# Reading a nanobody's interface with a GAF domain protein

The starting design is a 122-residue nanobody whose three binding loops, CDR1 to CDR3, rest against a GAF domain-containing protein from Halomonadaceae. All structures and effects described here come from computer prediction, not from measurement.

Target sequence: MVKGEQARLRALRQLALLDTPPEERFDRIARLAIQFFGVEAALVTLVDEDRQWFKSRQGIELTQTCRTESFCAHAIQGEGIFEIEDASQDSRFKDFVLVKAHQGIRFYAGVPMTTTNGFKVGTFCLIDSVPRRLNEQQRQVLRDLAACAEDEINRSHSKHCLDNAK

Starting nanobody: QVQLQESGGGLVQAGGSLRLSCAASGNISSIDPMGWYRQAPGKEREFVAGIIDPESTDYADSVKGRFTISRDNAKNTVYLQMNSLKPEDTAVYYCAVGGLFSYRRPERYDYWGQGTQVTVSS

Numbering runs sequentially along each chain, without an antibody scheme. The binder's CDR1 lies against target Val97, Ala101 and His102, and its CDR2 against target Glu61 and Leu62. In CDR3, Leu100 and Phe101 flank target Ile60, while Arg105 and Arg108 form salt bridges with target Glu40.

Each round makes substitutions in the incumbent, the best binder so far, and is judged against it.

## CDR3 and its neighbors

Q: In round 1, what do the CDR3 substitutions p.Leu100Ile, p.Asp110Asn and p.Tyr111Lys do?

A: Predicted binding is reduced. Ile100 keeps leucine's hydrophobic contacts with target Ile60, Leu98 and Ile105, but loses the backbone hydrogen bond to target His102. The binder also gives up Asp110's hydrogen bond to target Gln103 and Tyr111's packing against His102. No single loss can be blamed, and the starting design stays.

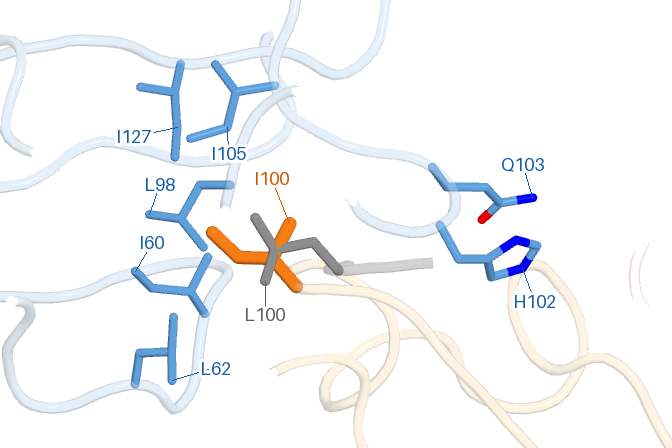
The p.Leu100Ile substitution, old side chain gray and new orange, with target residues including Ile60, Leu98 and His102 in blue. Throughout, dashed lines are the polar contacts of just the one model drawn; the description keeps to bonds found in a majority of the models.

Q: Round 2 tries p.Leu100Phe alone. How does it rank?

A: It ranks worse and is dropped. The ring retains leucine's contacts, backbone hydrogen bond included, and adds target Leu62. These contacts do not explain the decline.

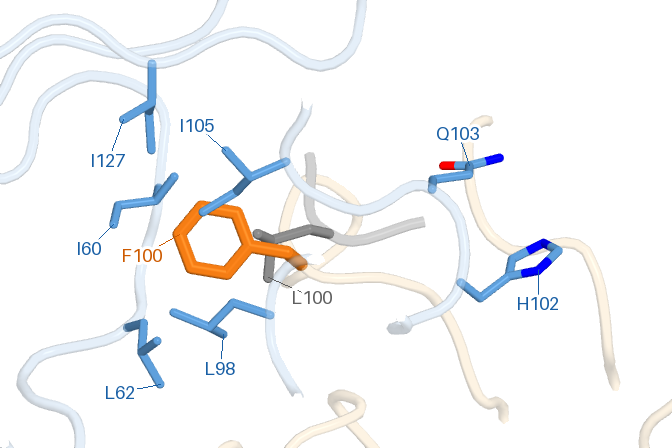
The p.Leu100Phe substitution near target Ile60, Leu62, Leu98 and Ile105.

Q: Round 3 combines p.Ile31Leu in CDR1 with p.Phe101Leu and p.Tyr109Thr in CDR3. What follows?

A: The set is predicted to be deleterious. Leu31 trades target Ala101 for Leu98, and Leu101 keeps phenylalanine's partners while adding target Asp128. Position 109 has no lasting contact either way. Elsewhere, binder Leu100 leaves target Ile60 and Arg105 loses its salt bridge, so the cost may be indirect. Nothing is kept.

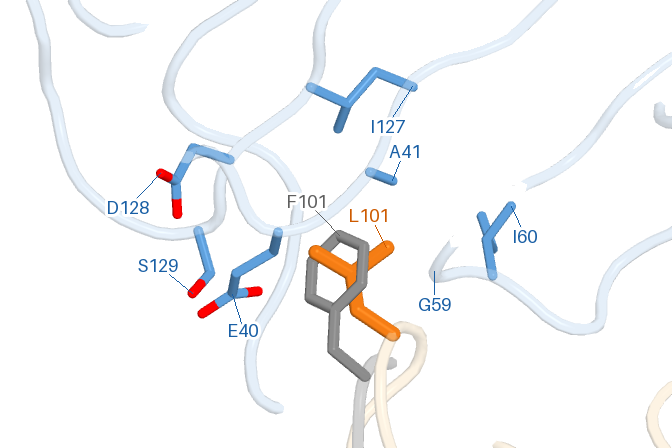
The p.Phe101Leu substitution near target Glu40, Ile60, Ile127 and Ser129.

Q: How do p.Leu100Phe, p.Arg105His and p.Tyr111Phe fare in round 4?

A: They rank worse and are discarded. Histidine is shorter than arginine and mostly uncharged, so it is probably a poor partner for target Glu40. The binder cannot be placed reliably, however, leaving that idea unchecked.

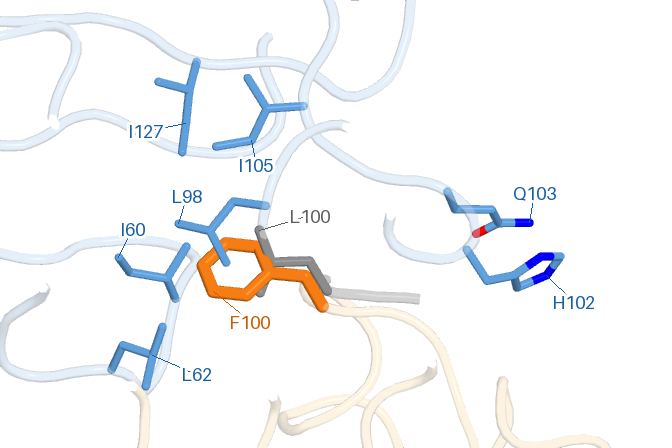
The p.Leu100Phe substitution with target Ile60, Leu98 and His102.

## CDR2 and the flanks of CDR3

Q: Round 5 makes p.Ile52Leu in CDR2. What is the effect?

A: Predicted binding is reduced, so isoleucine stays. It lies against target Glu61 and Leu62, whereas leucine holds only Leu62. The side chains are equal in size, which suggests that the position of the branch matters against this target loop.

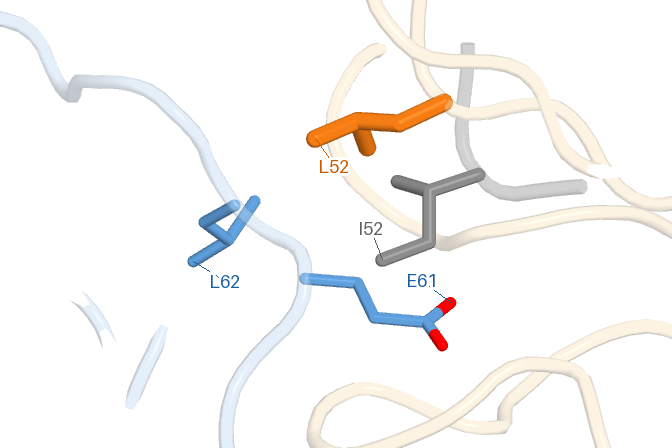
The p.Ile52Leu substitution beside target Glu61 and Leu62.

Q: What comes of p.Asn27Ser in CDR1 with p.Gly98Thr and p.Leu100Thr in CDR3, in round 6?

A: The design ranks far worse and is dropped, with no dependable pose to inspect. In the incumbent, Asn27 and Gly98 only graze target His102, while Leu100 sits among hydrophobic target residues. A smaller, more polar threonine may fill that site poorly, though any of the substitutions could contribute.

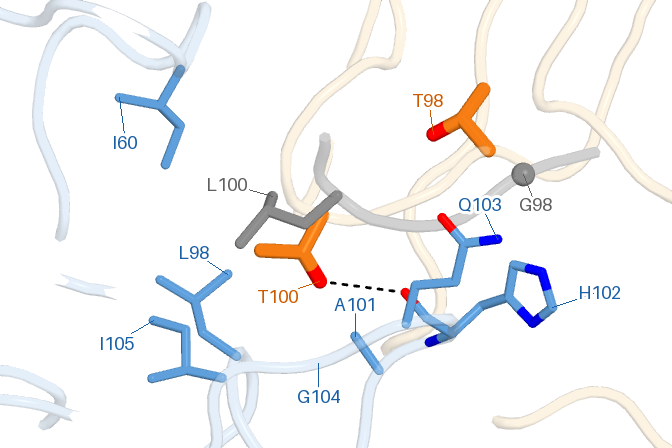
The p.Leu100Thr and p.Gly98Thr substitutions near target Leu98, His102 and Ile105.

Q: Round 7 reverses a CDR3 charge with p.Asp110Arg. What happens?

A: Predicted binding is essentially unchanged, and the incumbent stands. Aspartate's hydrogen bond to target Gln103 disappears, and arginine finds no stable partner. That bond apparently contributes little.

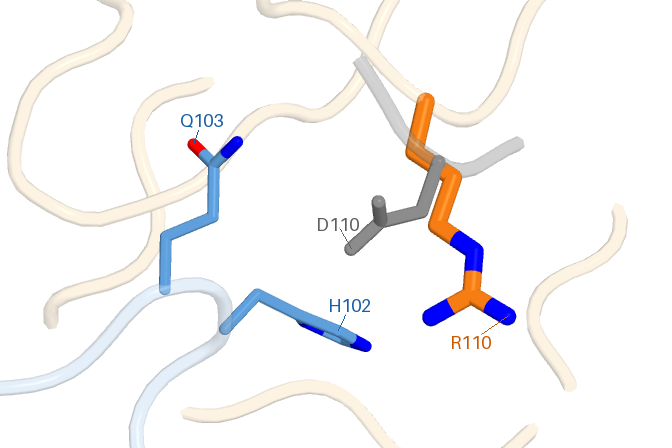
The p.Asp110Arg substitution near target His102 and Gln103.

Q: How does round 8, with p.Phe101Tyr, p.Arg105Ser and p.Arg108Leu in CDR3, compare?

A: It is predicted to be strongly deleterious and is not kept. The arginines that paired with target Glu40 give way to uncharged residues, and the ring against target Ile60 and Ile127 acquires a hydroxyl. Lost charge pairing is a plausible cause, but the placement is too uncertain to confirm it.

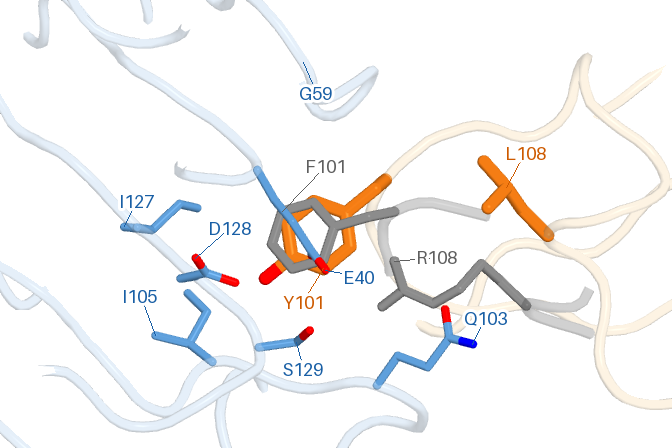
The p.Phe101Tyr and p.Arg108Leu substitutions near target Glu40, Gln103 and Ile127.

Q: And p.Gly99Tyr, also in CDR3, in round 9?

A: It ranks worse, so glycine remains. Gly99 only brushes target His102 and Gln103, and the tyrosine variant has no trustworthy pose. A bulky ring may crowd this spot or alter the loop's shape.

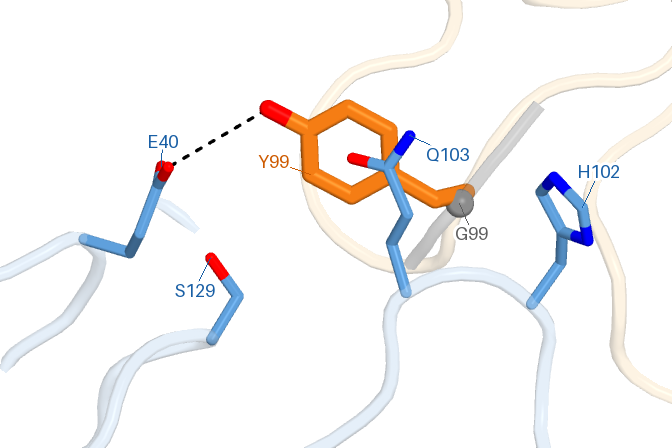
The p.Gly99Tyr substitution near target His102 and Gln103.

## The surface around target Leu62 and Leu98

Q: What does p.Ile31Met in CDR1 do in round 10?

A: Predicted binding is improved, and this design becomes the incumbent. Isoleucine touches target Val97 and Ala101. Methionine keeps Val97, gives up Ala101 and reaches Leu98 and Leu62. Its long, flexible, nonpolar side chain seems suited to spanning the target's helix and the neighboring loop.

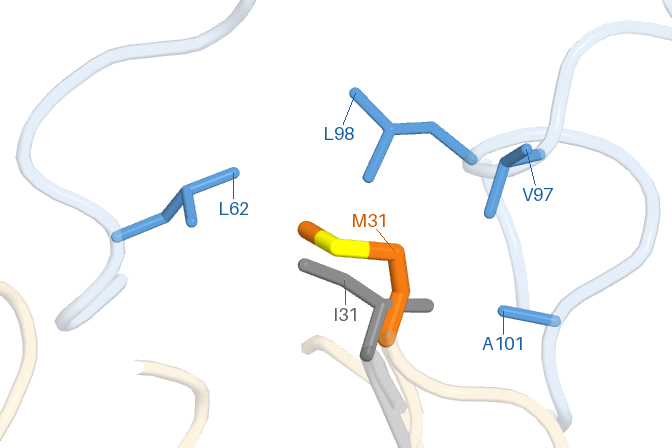
The p.Ile31Met substitution among target Leu62, Val97, Leu98 and Ala101.

Q: Round 11 changes all three loops with p.Met31Leu, p.Ile52Val and p.Leu100Asn. How does it rank?

A: Far worse, and the methionine design stays. No reliable pose emerges. The substitutions shorten the side chains that met target Leu62 and put a polar amide where leucine met target Ile60, Leu98 and Ile105. Together they probably erode the hydrophobic center of the interface.

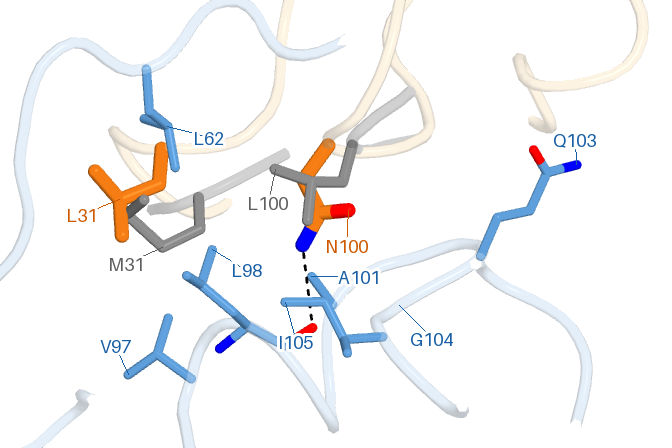
The p.Leu100Asn and p.Met31Leu substitutions near target Leu62, Leu98 and Ile105.

Q: Round 12 joins p.Glu55Arg in CDR2 to p.Leu100Phe and p.Tyr103Val in CDR3. What is the result?

A: The combination is predicted to be beneficial, and all of it passes into the new incumbent. Arg55 rests against target Gln64, replacing a backbone hydrogen bond to Thr63. Val103 makes a backbone hydrogen bond to target Glu61, where tyrosine used to pack.

CDR3 also settles differently. Phe100 takes over the binder's contacts with target Glu40, Ile127 and Ser129 from Phe101, and touches Ile60, Gly104, Ile105 and Asp128 too. Phe101 now lies against target Leu62, Leu98 and Ala101 and bonds backbone to backbone with Glu61. Since p.Leu100Phe alone ranks worse in round 2, its value appears to depend on its surroundings, and no one substitution can take the credit.

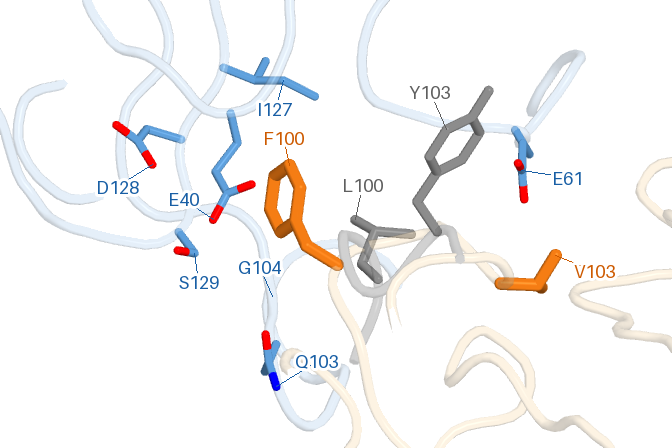
The p.Leu100Phe and p.Tyr103Val substitutions near target Glu40, Glu61, Ile127 and Ser129.

## The surface around target His102 and Gln103

Q: In round 13, what does p.Gly99Asn in CDR3 change?

A: It is predicted to be neutral and is not adopted. Asparagine lies against target His102 and Gln103, where glycine only skims Gln103. Binder Phe100 gains a backbone hydrogen bond to His102 but leaves target Ile105, and Asp110 loses its bond to Gln103. The gains and losses may cancel.

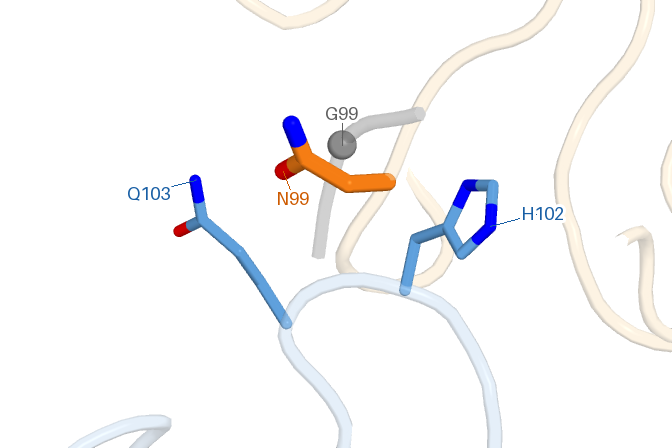
The p.Gly99Asn substitution beside target His102 and Gln103.

Q: Round 14 places p.Tyr111Glu at the end of CDR3. How does it compare?

A: It ranks about level with the incumbent, which stays. Glutamate does not replace the ring's contact with target His102, and binder Asp32 slips off target Ala101. Both contacts seem dispensable here.

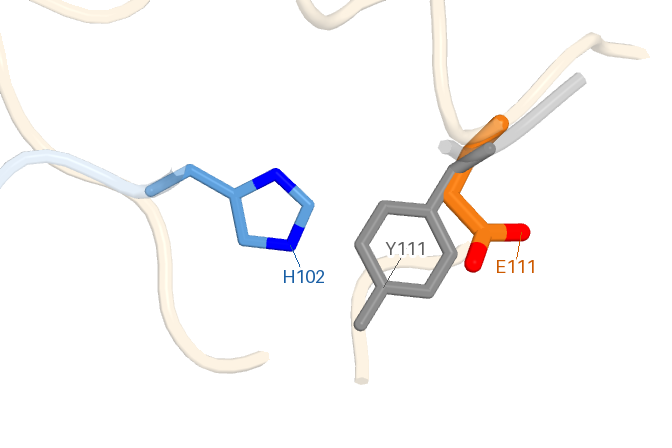
The p.Tyr111Glu substitution near target His102.

Q: What follows from p.Phe100Tyr, p.Arg108Val and p.Tyr111Met, all in CDR3, in round 15?

A: Predicted binding is sharply reduced, and the set is rejected. The binder shifts, with Tyr100 lying on target Val97, Leu98 and Ala101, away from phenylalanine's site. Val108 lacks arginine's salt bridge to target Glu40 and its hydrogen bonds to Gln103. Met111 makes no lasting contact, and Met31 loses target Leu62 and Leu98. Given round 14, the changes at 100 and 108 are the likelier causes.

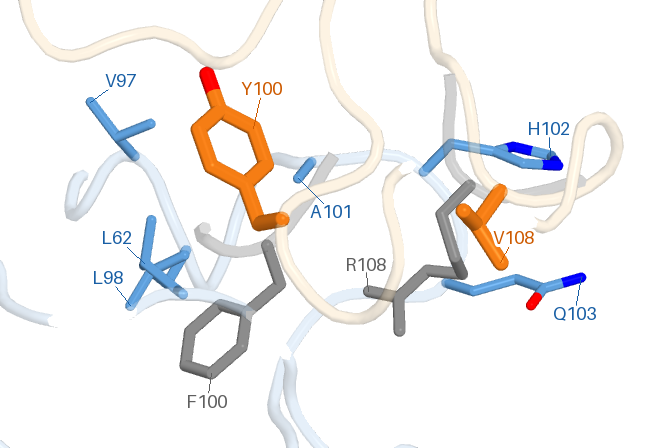
The p.Phe100Tyr and p.Arg108Val substitutions, with the old binder laid onto the new pose, near target Val97, Leu98, Ala101 and Gln103.

Q: How does p.Asp32Ile in CDR1 fare in round 16?

A: It ranks worse, so aspartate stays. Asp32 touches target Ala101 and His102 and hydrogen-bonds to the His102 backbone. Isoleucine's side chain cannot make that bond and finds no stable contact, while binder Tyr111 also leaves His102. The position seems to need a polar group.

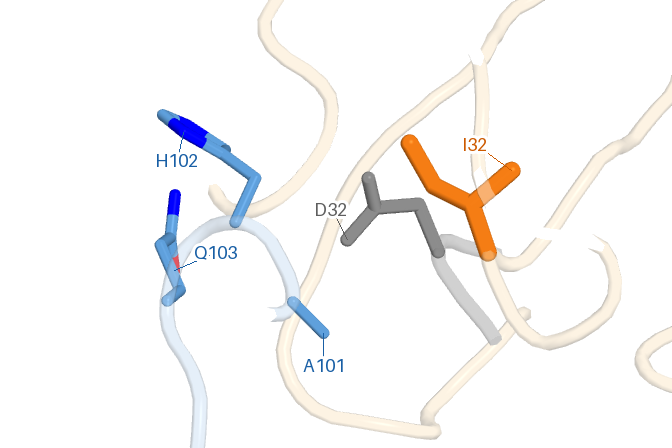
The p.Asp32Ile substitution near target Ala101 and His102.

Q: Round 17 tries p.Phe100Gln in CDR3. What is its effect?

A: The substitution is predicted to be strongly deleterious and is not kept. Glutamine touches only target Gln103, abandoning the ring's broad footprint. Binder Phe101 moves toward target Ile127 and loses Leu62, Leu98 and Ala101, while Arg55 gains a hydrogen bond to target Gln64 but nears the like-charged target Arg51. Phe100 therefore appears both to fill its own site and to hold its neighbor in place.

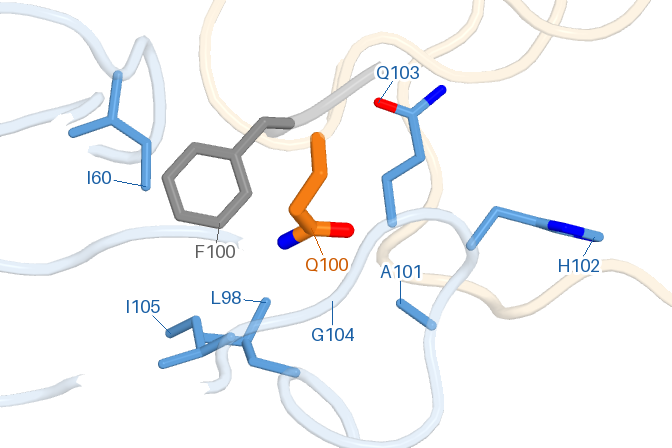
The p.Phe100Gln substitution near target Ile60, Gln103 and Ile105.

## What the predictions favor

The best design overall comes from round 12 and carries p.Ile31Met, p.Glu55Arg, p.Leu100Phe and p.Tyr103Val. It ranks far better than the start, and its interface is predicted with moderate confidence.

Final nanobody: QVQLQESGGGLVQAGGSLRLSCAASGNISSMDPMGWYRQAPGKEREFVAGIIDPRSTDYADSVKGRFTISRDNAKNTVYLQMNSLKPEDTAVYYCAVGGFFSVRRPERYDYWGQGTQVTVSS

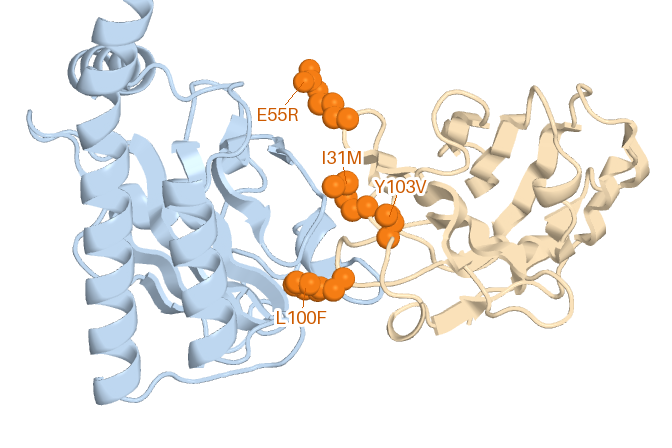
The whole final complex, with the target pale blue, the binder pale orange and side chains that differ from the start as orange spheres.

The predictions favor nonpolar side chains over target Ile60, Leu62, Leu98, Ile105 and Ile127. On the binder, that means a long methionine at 31, isoleucine at 52, and phenylalanines at 100 and 101. The ring at 100 is favored in the company of Met31, Arg55 and Val103, though not as a lone change to the start.

Around this center, they favor Asp32 bonded to the backbone of target His102, and Arg105 and Arg108 paired with target Glu40, although neither arginine is tested alone. Binder positions 110 and 111 look tolerant, and 99 accepts asparagine in the later design.

They argue against a polar amide at binder position 100, a bulky ring at 99, leucine at 52, a hydrophobic replacement for Asp32, and combinations that remove the positive charge facing target Glu40.